Designing a minibinder against a bacterial ArsR family regulator

The target is a bacterial DNA-binding transcriptional regulator of the ArsR family.

Target sequence: MSLTHVFKALGDDTRRQILKLLRARDLTAGEIAAHFAVSWPTISHHLNVLKQAQLVQDYRRGQNIYYTLNTTVFQEVVAWAMDFAAGAVNVERPATGNGEKGSERSERPWQRTPQVKPTTFPGEV

Starting binder sequence: SEELRRTIAAGRPTLRILDDLHDIYAGLIRRSAARGGDVRAQRRMLREWRRLINDQRAELRRLERIAAAQQ

Modelled complex:
Amino acid sequence: MSLTHVFKALGDDTRRQILKLLRARDLTAGEIAAHFAVSWPTISHHLNVLKQAQLVQDYRRGQNIYYTLNTTVFQEVVAWAMDFAAGAVNVERPATGNGEKGSERSERPWQRTPQVKPTTFPGEV
Amino acid sequence: SEELRRTIAAGRPTLRILDDLHDIYAGLIRRSAARGGDVRAQRRMLREWRRLINDQRAELRRLERIAAAQQ
Repeated sequence: MSLTHVFKALGDDTRRQILKLLRARDLTAGEIAAHFAVSWPTISHHLNVLKQAQLVQDYRRGQNIYYTLNTTVFQEVVAWAMDFAAGAVNVERPATGNGEKGSERSERPWQRTPQVKPTTFPGEV
Repeated sequence: SEELRRTIAAGRPTLRILDDLHDIYAGLIRRSAARGGDVRAQRRMLREWRRLINDQRAELRRLERIAAAQQ
């Protein structure tokens, strides 16, 4: 999973609304498209961007292709976002004179998921 | 300052993304609970997430007030 791809995919309001539709159940592209006043090629493009970011997966059931949220990737994205928001100003407390390492910070289960390493794509600065 | 304005402009869409992620994850938690999953830890994390979002929103509002005062 590339966090750059994930964040780009999440930057569009329509794509976030698609993800919200998938909260309750898996949907076909046609079912998704019915919720938006845009062309089918536009919805297809959004779904492809979400697939490339691995935020959704598709699978065949019968004669239909369904889209589902990728729960593992969402757990990683949420864990990263929590760590980013909480640790943006993570102050190492200078142990003024006593080096006290109090109780370790409570490790929450989502913080123990495998790290998602940033990926630099060719051509990225 | 221009740096302040850029920080504010980046902060607004970031908060929207965090809010939407919260809602999506809450939905995944509800699906797991409906299938009999134990979601107590995930619900705790969702509450912490809401607190962090609220803290970030308050900080953004503070920066917006500072920027307005510089007009």

All structures and effects on binding described here are computed predictions, not laboratory measurements.

1. With binder mutations Leu28 to Ile and Gln56 to Asn, is binding stronger or weaker than in the starting design? Prediction: Stronger. On the binder's first helix, Ile28 keeps leucine's packing against target Leu69 and Phe74 and adds Thr71. On the second, Gln56 has no lasting partner, whereas Asn56 hydrogen-bonds to target Trp110 and the backbone of Ala85. The binder also shifts, bringing its Thr7 against target Trp110 and Gln111. Either mutation could be responsible. Both are carried forward into the reference, the best design so far, on which each round builds.

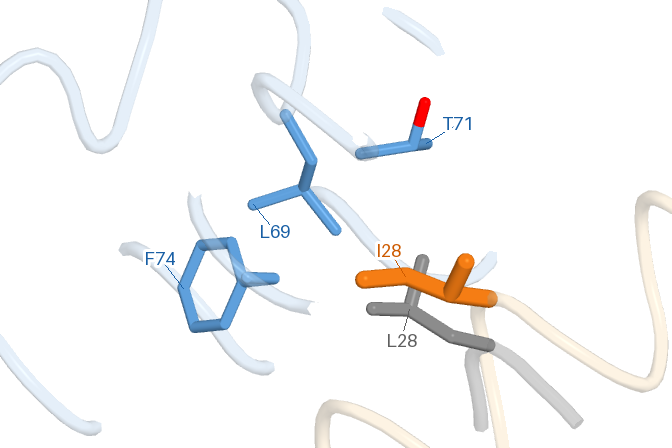
Leu28 to Ile, with the old side chain gray, the new one orange and target Leu69, Thr71 and Phe74 blue. Each close-up shows one of several predicted models, with close polar atoms joined by dashes; some don't hold up in repeat predictions, and the text doesn't count them.

2. What is the effect on binding of binder mutations Tyr25 to Gln, Gln42 to Asp and Asn56 to Ala? Prediction: Negative. Tyr25, on the first helix, rests against target Gln75 and Val78, which glutamine only grazes. Asp42 gives up a faint contact with target Gln75, and Ala56 cannot make asparagine's side-chain hydrogen bonds. The binder moves, and its Met45 leaves target Val78 and Met82. Lost packing and lost hydrogen bonds may both contribute.

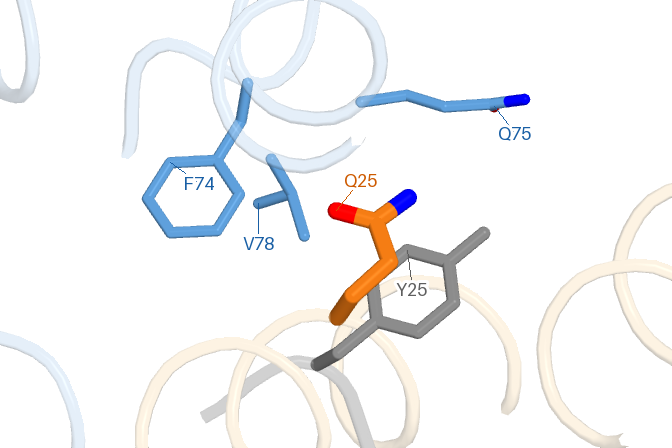
Tyr25 to Gln beside target Phe74, Gln75 and Val78.

3. Would a binder with Ile17 to Arg and Leu60 to Ala bind more weakly than the reference, or more strongly? Prediction: Far more weakly, most likely. Ile17 lies against target Leu10 and Arg16. Arginine stays there and also reaches target Gly11, but brings a positive charge beside a hydrophobic residue and another arginine. Ala60 loses leucine's contact with target Trp110, which binder Thr7 and Thr14 also leave as the pose changes. Either disturbance could explain the drop.

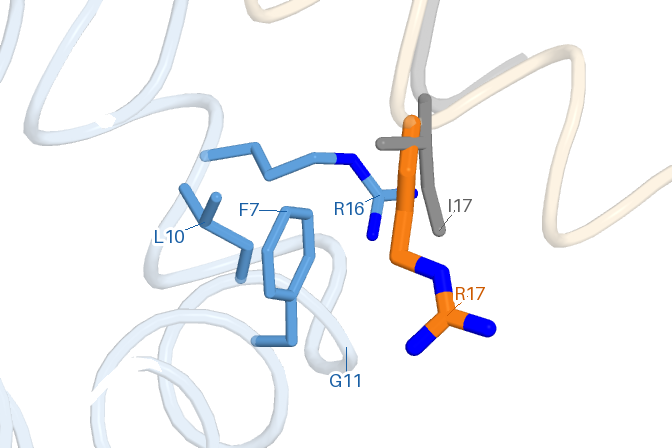
Ile17 to Arg beside target Phe7, Leu10, Gly11 and Arg16.

4. Does binder mutation Leu18 to Tyr undermine what the reference already does well? Prediction: No, it builds on it. Leu18, on the first helix, hardly reaches target Ala81 and Ala85, while tyrosine settles against Ala85. Alanines leave room on a helix surface, which the larger ring plausibly fills. Binder Met45 and Asp55 gain contacts with target Ala79 and Val89, respectively, although binder Asn56 loses its hydrogen bond to target Trp110. Tyr18 joins the reference.

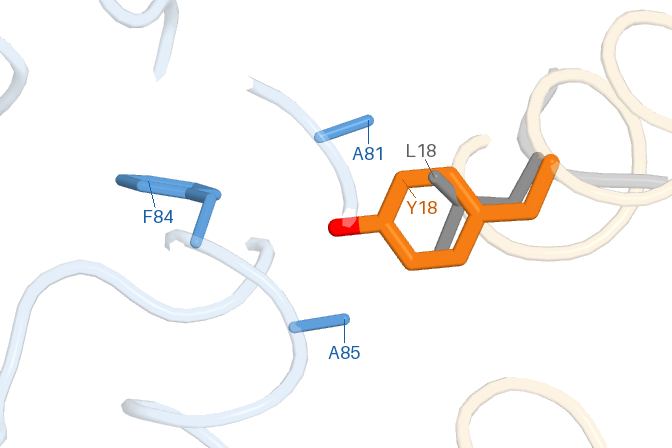
Leu18 to Tyr beside target Ala81, Phe84 and Ala85.

5. If we change binder Glu59 to Ile, do we lose affinity? Prediction: No, affinity is about the same. Glu59, on the second helix, has no consistent partner, while isoleucine meets target Glu92, Pro109 and Trp110. Binder Arg62 also gains a salt bridge with target Glu92, and binder Arg31 leaves target Ala24. The added contacts bring no clear predicted benefit, so the reference stands.

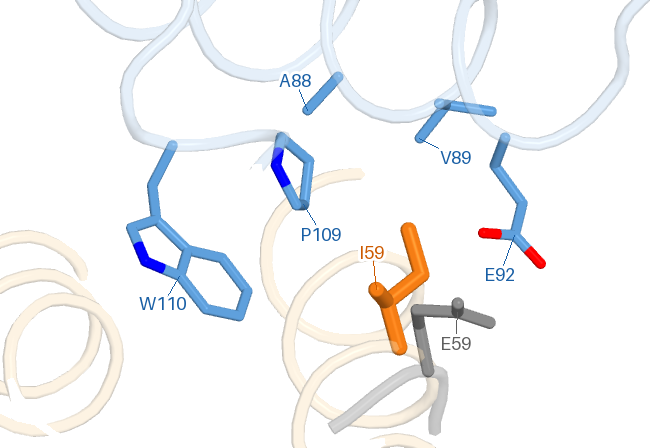
Glu59 to Ile beside target Val89, Glu92, Pro109 and Trp110.

6. Pick the word for binding after binder mutation Tyr25 to Leu: stronger or weaker? Prediction: Neither; about equal. Tyrosine covers target Phe74, Gln75 and Val78, and leucine retains only Val78. Elsewhere, binder Arg31 gains a hydrogen bond to the backbone of target Leu22. Hydrophobic contact with Val78 may be enough here, which would also fit the poorer result of the glutamine-containing variant in round 2. The reference keeps Tyr25.

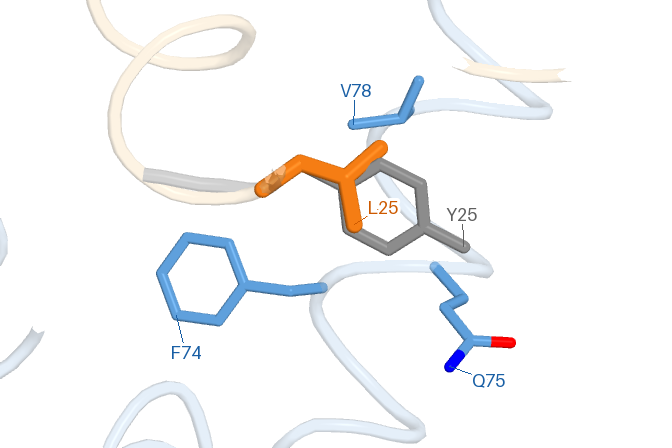
Tyr25 to Leu beside target Phe74, Gln75 and Val78.

7. What is the effect on binding, of binder mutations Thr7 to Phe, Ala10 to Met and Asp23 to Tyr? Prediction: Neutral. Phe7 keeps threonine's contact with target Trp110, adds a backbone hydrogen bond to it and reaches Arg108 and Gln111. Met10 touches target Trp110 as alanine does. Tyr23 lies against target Lys20 and Arg23, which aspartate only brushes, and hydrogen-bonds to Arg23. The contacts do not explain why these larger first-helix residues gain nothing, and none is kept.

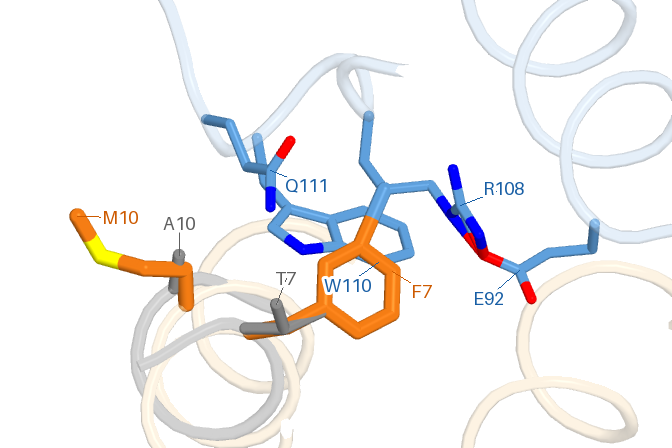
Thr7 to Phe and Ala10 to Met beside target Arg108, Trp110 and Gln111.

8. Would binder mutations Asp20 to Tyr, Asn56 to Trp and Leu63 to Glu make binding weaker than the reference's, or stronger? Prediction: Much weaker, most likely. Tyr20 replaces the salt bridges to target Arg16 and Lys20 with a hydrogen bond to the Arg16 backbone, still touching both. Trp56 trades the hydrogen bond to target Ala85 for packing against Pro109 and Trp110. Glu63, like leucine, only skims target Trp110. The binder repositions, and its Ile17 leaves target Leu10 and Arg16. This round cannot separate the causes.

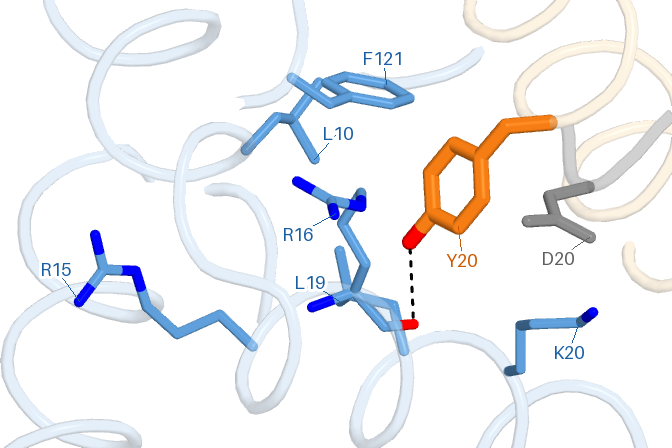
Asp20 to Tyr beside target Arg16, Lys20 and Phe121.

9. Do binder mutations Ala10 to Trp, Tyr18 to Ile and Asn56 to Trp undermine the reference? Prediction: Yes, severely. Trp10 moves from target Trp110 to Phe84 and Pro118, and Ile18 from target Ala85 to Phe84. Trp56 meets target Phe84 and Ala88 but lacks asparagine's hydrogen bond to Ala85. Binder Leu52 also loses target Met82. Removing the favorable tyrosine probably costs something, and crowding around Phe84 may add to it.

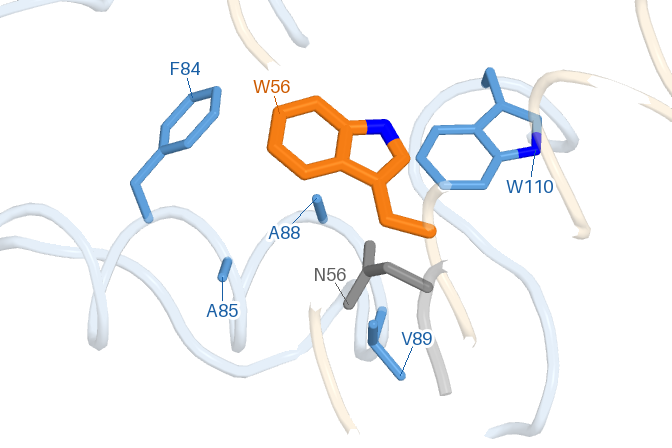
Asn56 to Trp beside target Phe84, Ala85, Ala88 and Trp110.

10. If we change binder Leu63 to Tyr, does affinity fall? Prediction: No, it holds about level. Near the end of the second helix, leucine makes only glancing contact with target Trp110. Tyrosine reaches farther, lying against target Trp110 and Arg108 and hydrogen-bonding to the latter, while binder Arg31 loses target Ala24. These new loop contacts appear to add little alone, and the reference is unchanged.

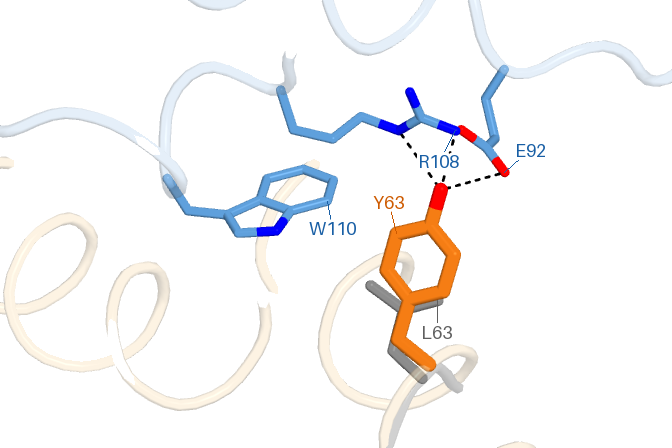
Leu63 to Tyr beside target Glu92, Arg108 and Trp110.

11. Which word fits binding after binder mutations Asp20 to Ala and Asp55 to Val: stronger or weaker? Prediction: Neither; about equal. Ala20 still touches target Arg16 but forfeits the salt bridges to Arg16 and Lys20, and Val55 loses aspartate's contact with target Val89. As the pose adjusts, binder Ile17 exchanges target Arg16 for Phe7 and Gly11. The salt bridges seem dispensable, at least in this combination. Neither mutation is kept.

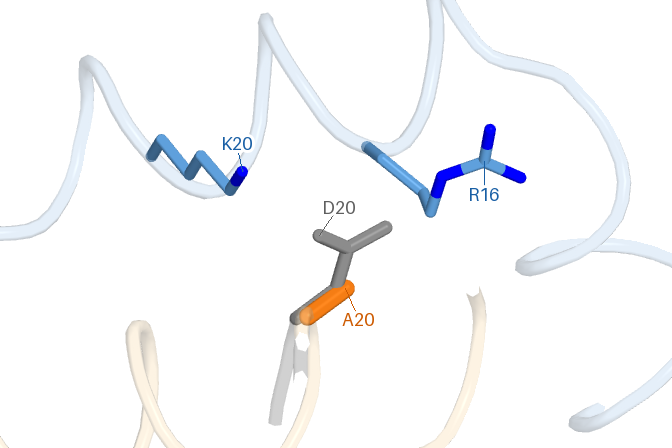
Asp20 to Ala beside target Arg16 and Lys20.

12. How do binder mutations Gly11 to Gln, Asp23 to His and Asn56 to Asp affect binding? Prediction: Negatively. Gln11 loses a marginal contact with target Trp110, and His23 one with target Lys20. Asp56 is shaped like asparagine but lacks its hydrogen-donating amide, and the bond to the target's Ala85 backbone disappears. The binder shifts, taking its Met45 off target Ala79 and its Leu52 off target Ala86. The missing donor is a plausible cause, though it is not tested alone.

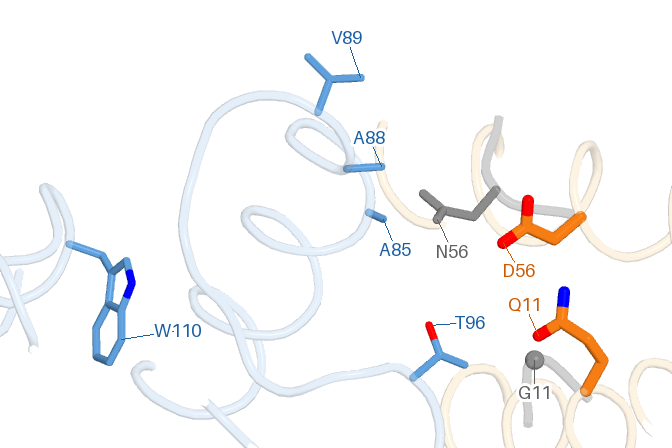
Asn56 to Asp and Gly11 to Gln beside target Ala85, Val89 and Trp110.

13. Would a binder with Trp49 to Phe, Glu59 to Ile and Leu63 to Tyr bind more weakly than the reference, or more strongly? Prediction: More strongly, most likely. On the second helix, Phe49 keeps tryptophan's packing against target Val78, Ala81 and Met82 but releases Ala85, while binder Tyr18 gains target Ala81. At previously little-engaged positions, Ile59 meets target Val89, Glu92 and Trp110, and Tyr63 touches target Pro109 and hydrogen-bonds to Glu92. Those two mutations are neutral separately, so the gain may come from the smaller ring at 49 or from the combination. All three enter the reference.

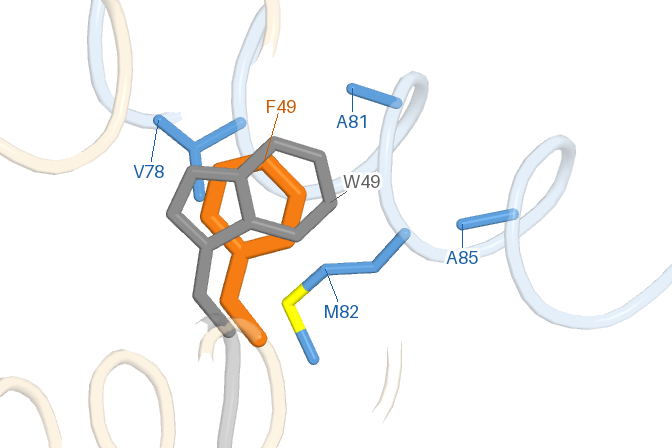
Trp49 to Phe beside target Val78, Ala81, Met82 and Ala85.

14. Does binder mutation Ile24 to Arg undermine what the reference does well? Prediction: Yes, greatly. Ile24, on the first helix, nestles among target Leu19, Lys20, Leu69 and Phe74. The arginine variant cannot be placed reliably on the target, so its contacts are unknown. A long, positive side chain probably suits neither this largely hydrophobic pocket nor the lysine beside it.

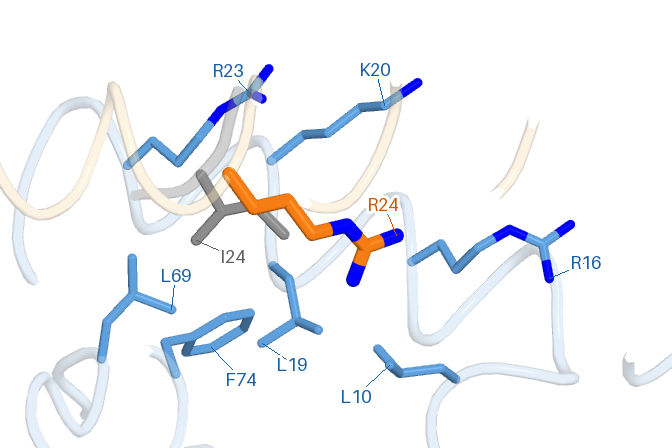
Ile24 to Arg beside target Leu19, Lys20, Leu69 and Phe74.

15. If we make binder mutations Phe49 to Trp and Asn56 to Ile, do we lose affinity? Prediction: Yes, affinity falls. Trp49 touches target Val78, Ala81 and Met82, just as phenylalanine does. Ile56 rests against target Ala85 and Val89 but cannot make the hydrogen bonds to Ala85 and Trp110 that asparagine makes in this reference. The pose changes, and binder Ile59 leaves target Trp110. The contacts point toward position 56, though position 49 may contribute.

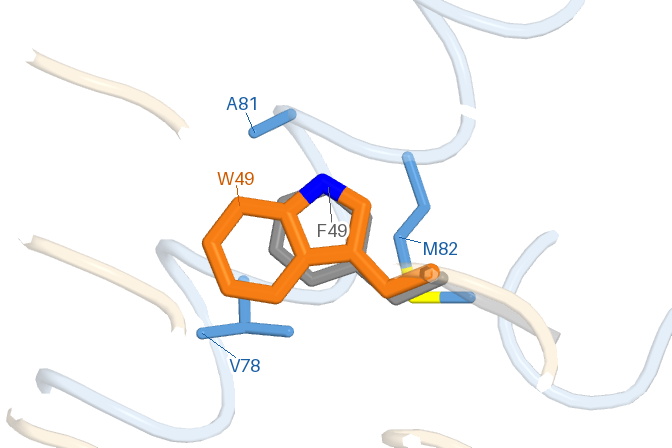
Phe49 to Trp beside target Val78, Ala81 and Met82.

16. Choose the word for binding after binder mutations Arg16 to Glu and Asn56 to Trp: stronger or weaker? Prediction: Weaker. The binder's Arg16 sits near the target's own Arg16. Glutamate removes that pairing of like charges but scarcely makes contact. Trp56 leans on target Phe84 and Ala85 without asparagine's hydrogen bonds, and in the altered pose binder Ile59 loses target Trp110. Any electrostatic relief seems outweighed, perhaps by the change at 56.

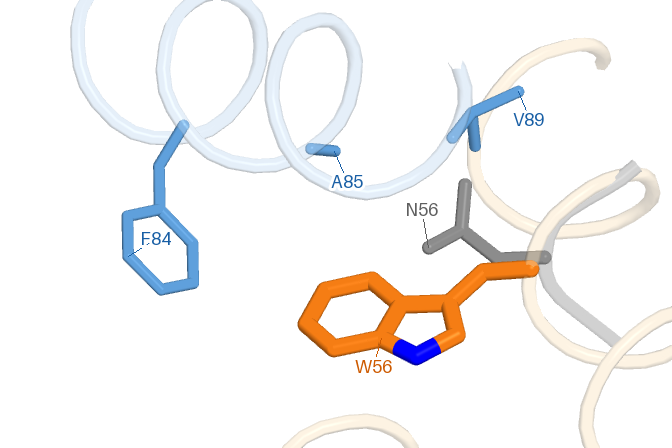
Asn56 to Trp beside target Phe84, Ala85 and Val89, with the old binder laid onto the new pose.

17. What is the effect on binding of binder mutations Ile24 to Met, Glu48 to Tyr and Arg62 to Met? Prediction: Strongly negative. As the binder shifts, Met24 keeps target Leu19 and Phe74 but trades Lys20 and Leu69 for Arg23. Tyr48 touches target Met82 as glutamate does, and Met62 loses the salt bridge to target Glu92. Flexible methionine may fill the pocket less well than branched isoleucine, but the other mutations could share the cost.

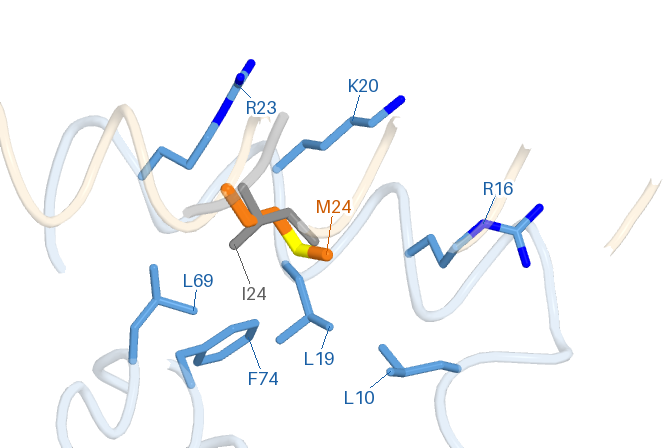
Ile24 to Met beside target Leu19, Lys20, Arg23, Leu69 and Phe74.

18. Would binder mutations Arg16 to Trp, Asp20 to Tyr and Phe49 to Trp weaken or strengthen binding relative to the reference? Prediction: Probably neither; roughly equal. Trp16 packs against target Arg16 instead of opposing its charge. Tyr20 gives up the salt bridges but hydrogen-bonds to that arginine's backbone, and Trp49 adds target Ala85. Binder Asp23 gains a salt bridge with target Arg23, while binder Ile17 and Leu21 lose target Leu10. Gains and losses may cancel, and the result suggests that Tyr20 alone does not account for round 8. The reference stands.

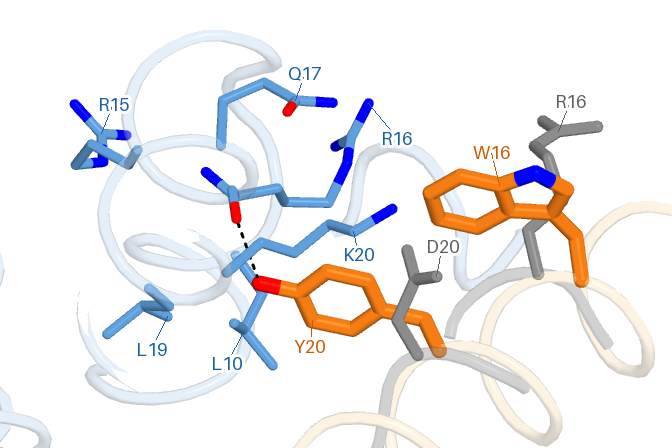
Asp20 to Tyr and Arg16 to Trp beside target Leu10, Arg16 and Lys20.

19. Do binder mutations Asp20 to Glu and Ile28 to Asp undermine the reference? Prediction: Yes, by a wide margin. Glu20 preserves the salt bridges to target Arg16 and Lys20. Asp28 hydrogen-bonds to target Thr71 but abandons isoleucine's packing against Leu69 and Phe74, and binder Ile17 loses target Leu10. Position 28 is the likelier cause, since a hydrogen bond seldom repays placing a charge at a hydrophobic patch.

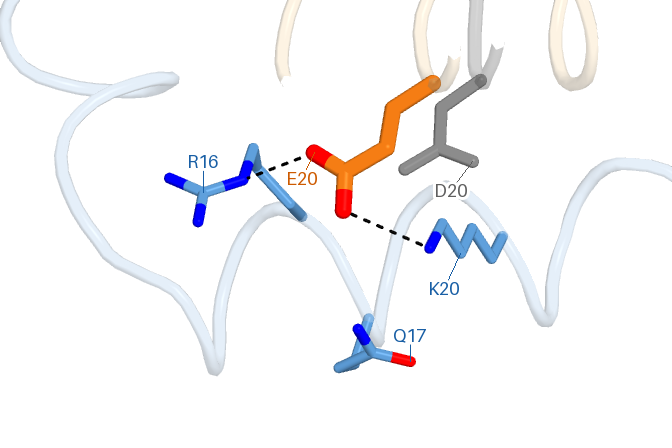
Asp20 to Glu beside target Arg16, Gln17 and Lys20.

The best design overall comes from round 13 and carries Leu18 to Tyr, Leu28 to Ile, Trp49 to Phe, Gln56 to Asn, Glu59 to Ile and Leu63 to Tyr. It is predicted to bind far better than the starting design, with a confidently modelled interface.

Final binder sequence: SEELRRTIAAGRPTLRIYDDLHDIYAGIIRRSAARGGDVRAQRRMLREFRRLINDNRAILRRYERIAAAQQ

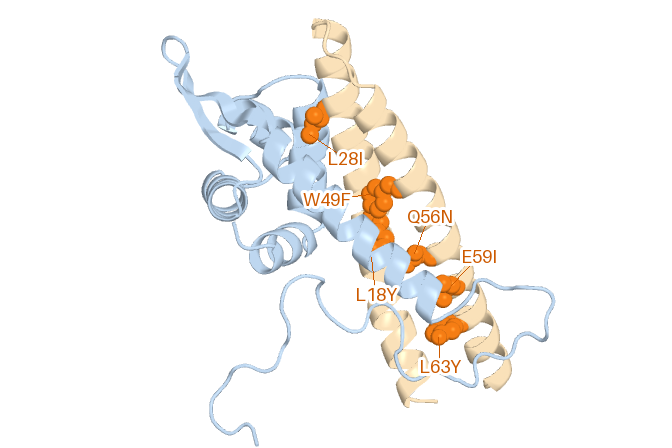
The whole final complex, with the target pale blue, the binder pale orange and side chains that differ from the start as orange spheres.

On the binder's first helix, the predictions favor a hydrophobic stripe of Ile17, Leu21, Ile24 and Ile28 facing target Leu10, Leu19, Leu69 and Phe74. Charge is best avoided there: every variant with a charged residue at 17, 24 or 28 fares far worse, although only Ile24 to Arg is tested alone. Tyrosine is favored over leucine at binder position 18, beside target Ala81 and Ala85, while either serves at 25, over target Val78.

On the second helix, the predictions favor hydrophobic packing by Met45, Phe49 and Leu52 around target Met82, with tryptophan tolerated at 49 in some combinations. They also favor asparagine at 56, a small amide able to hydrogen-bond to the target's Ala85 backbone. Every variant replacing it does worse, though always alongside other mutations. Binder Ile59 and Tyr63 extend the interface toward target Glu92 and Trp110, but show a predicted gain only when introduced together with Phe49.

The salt bridges of binder Asp20 appear replaceable, and extra bulk at binder positions 7, 10 and 23 brings no predicted advantage. The predictions favor preserving the hydrophobic stripe and Asn56 over simply adding contacts.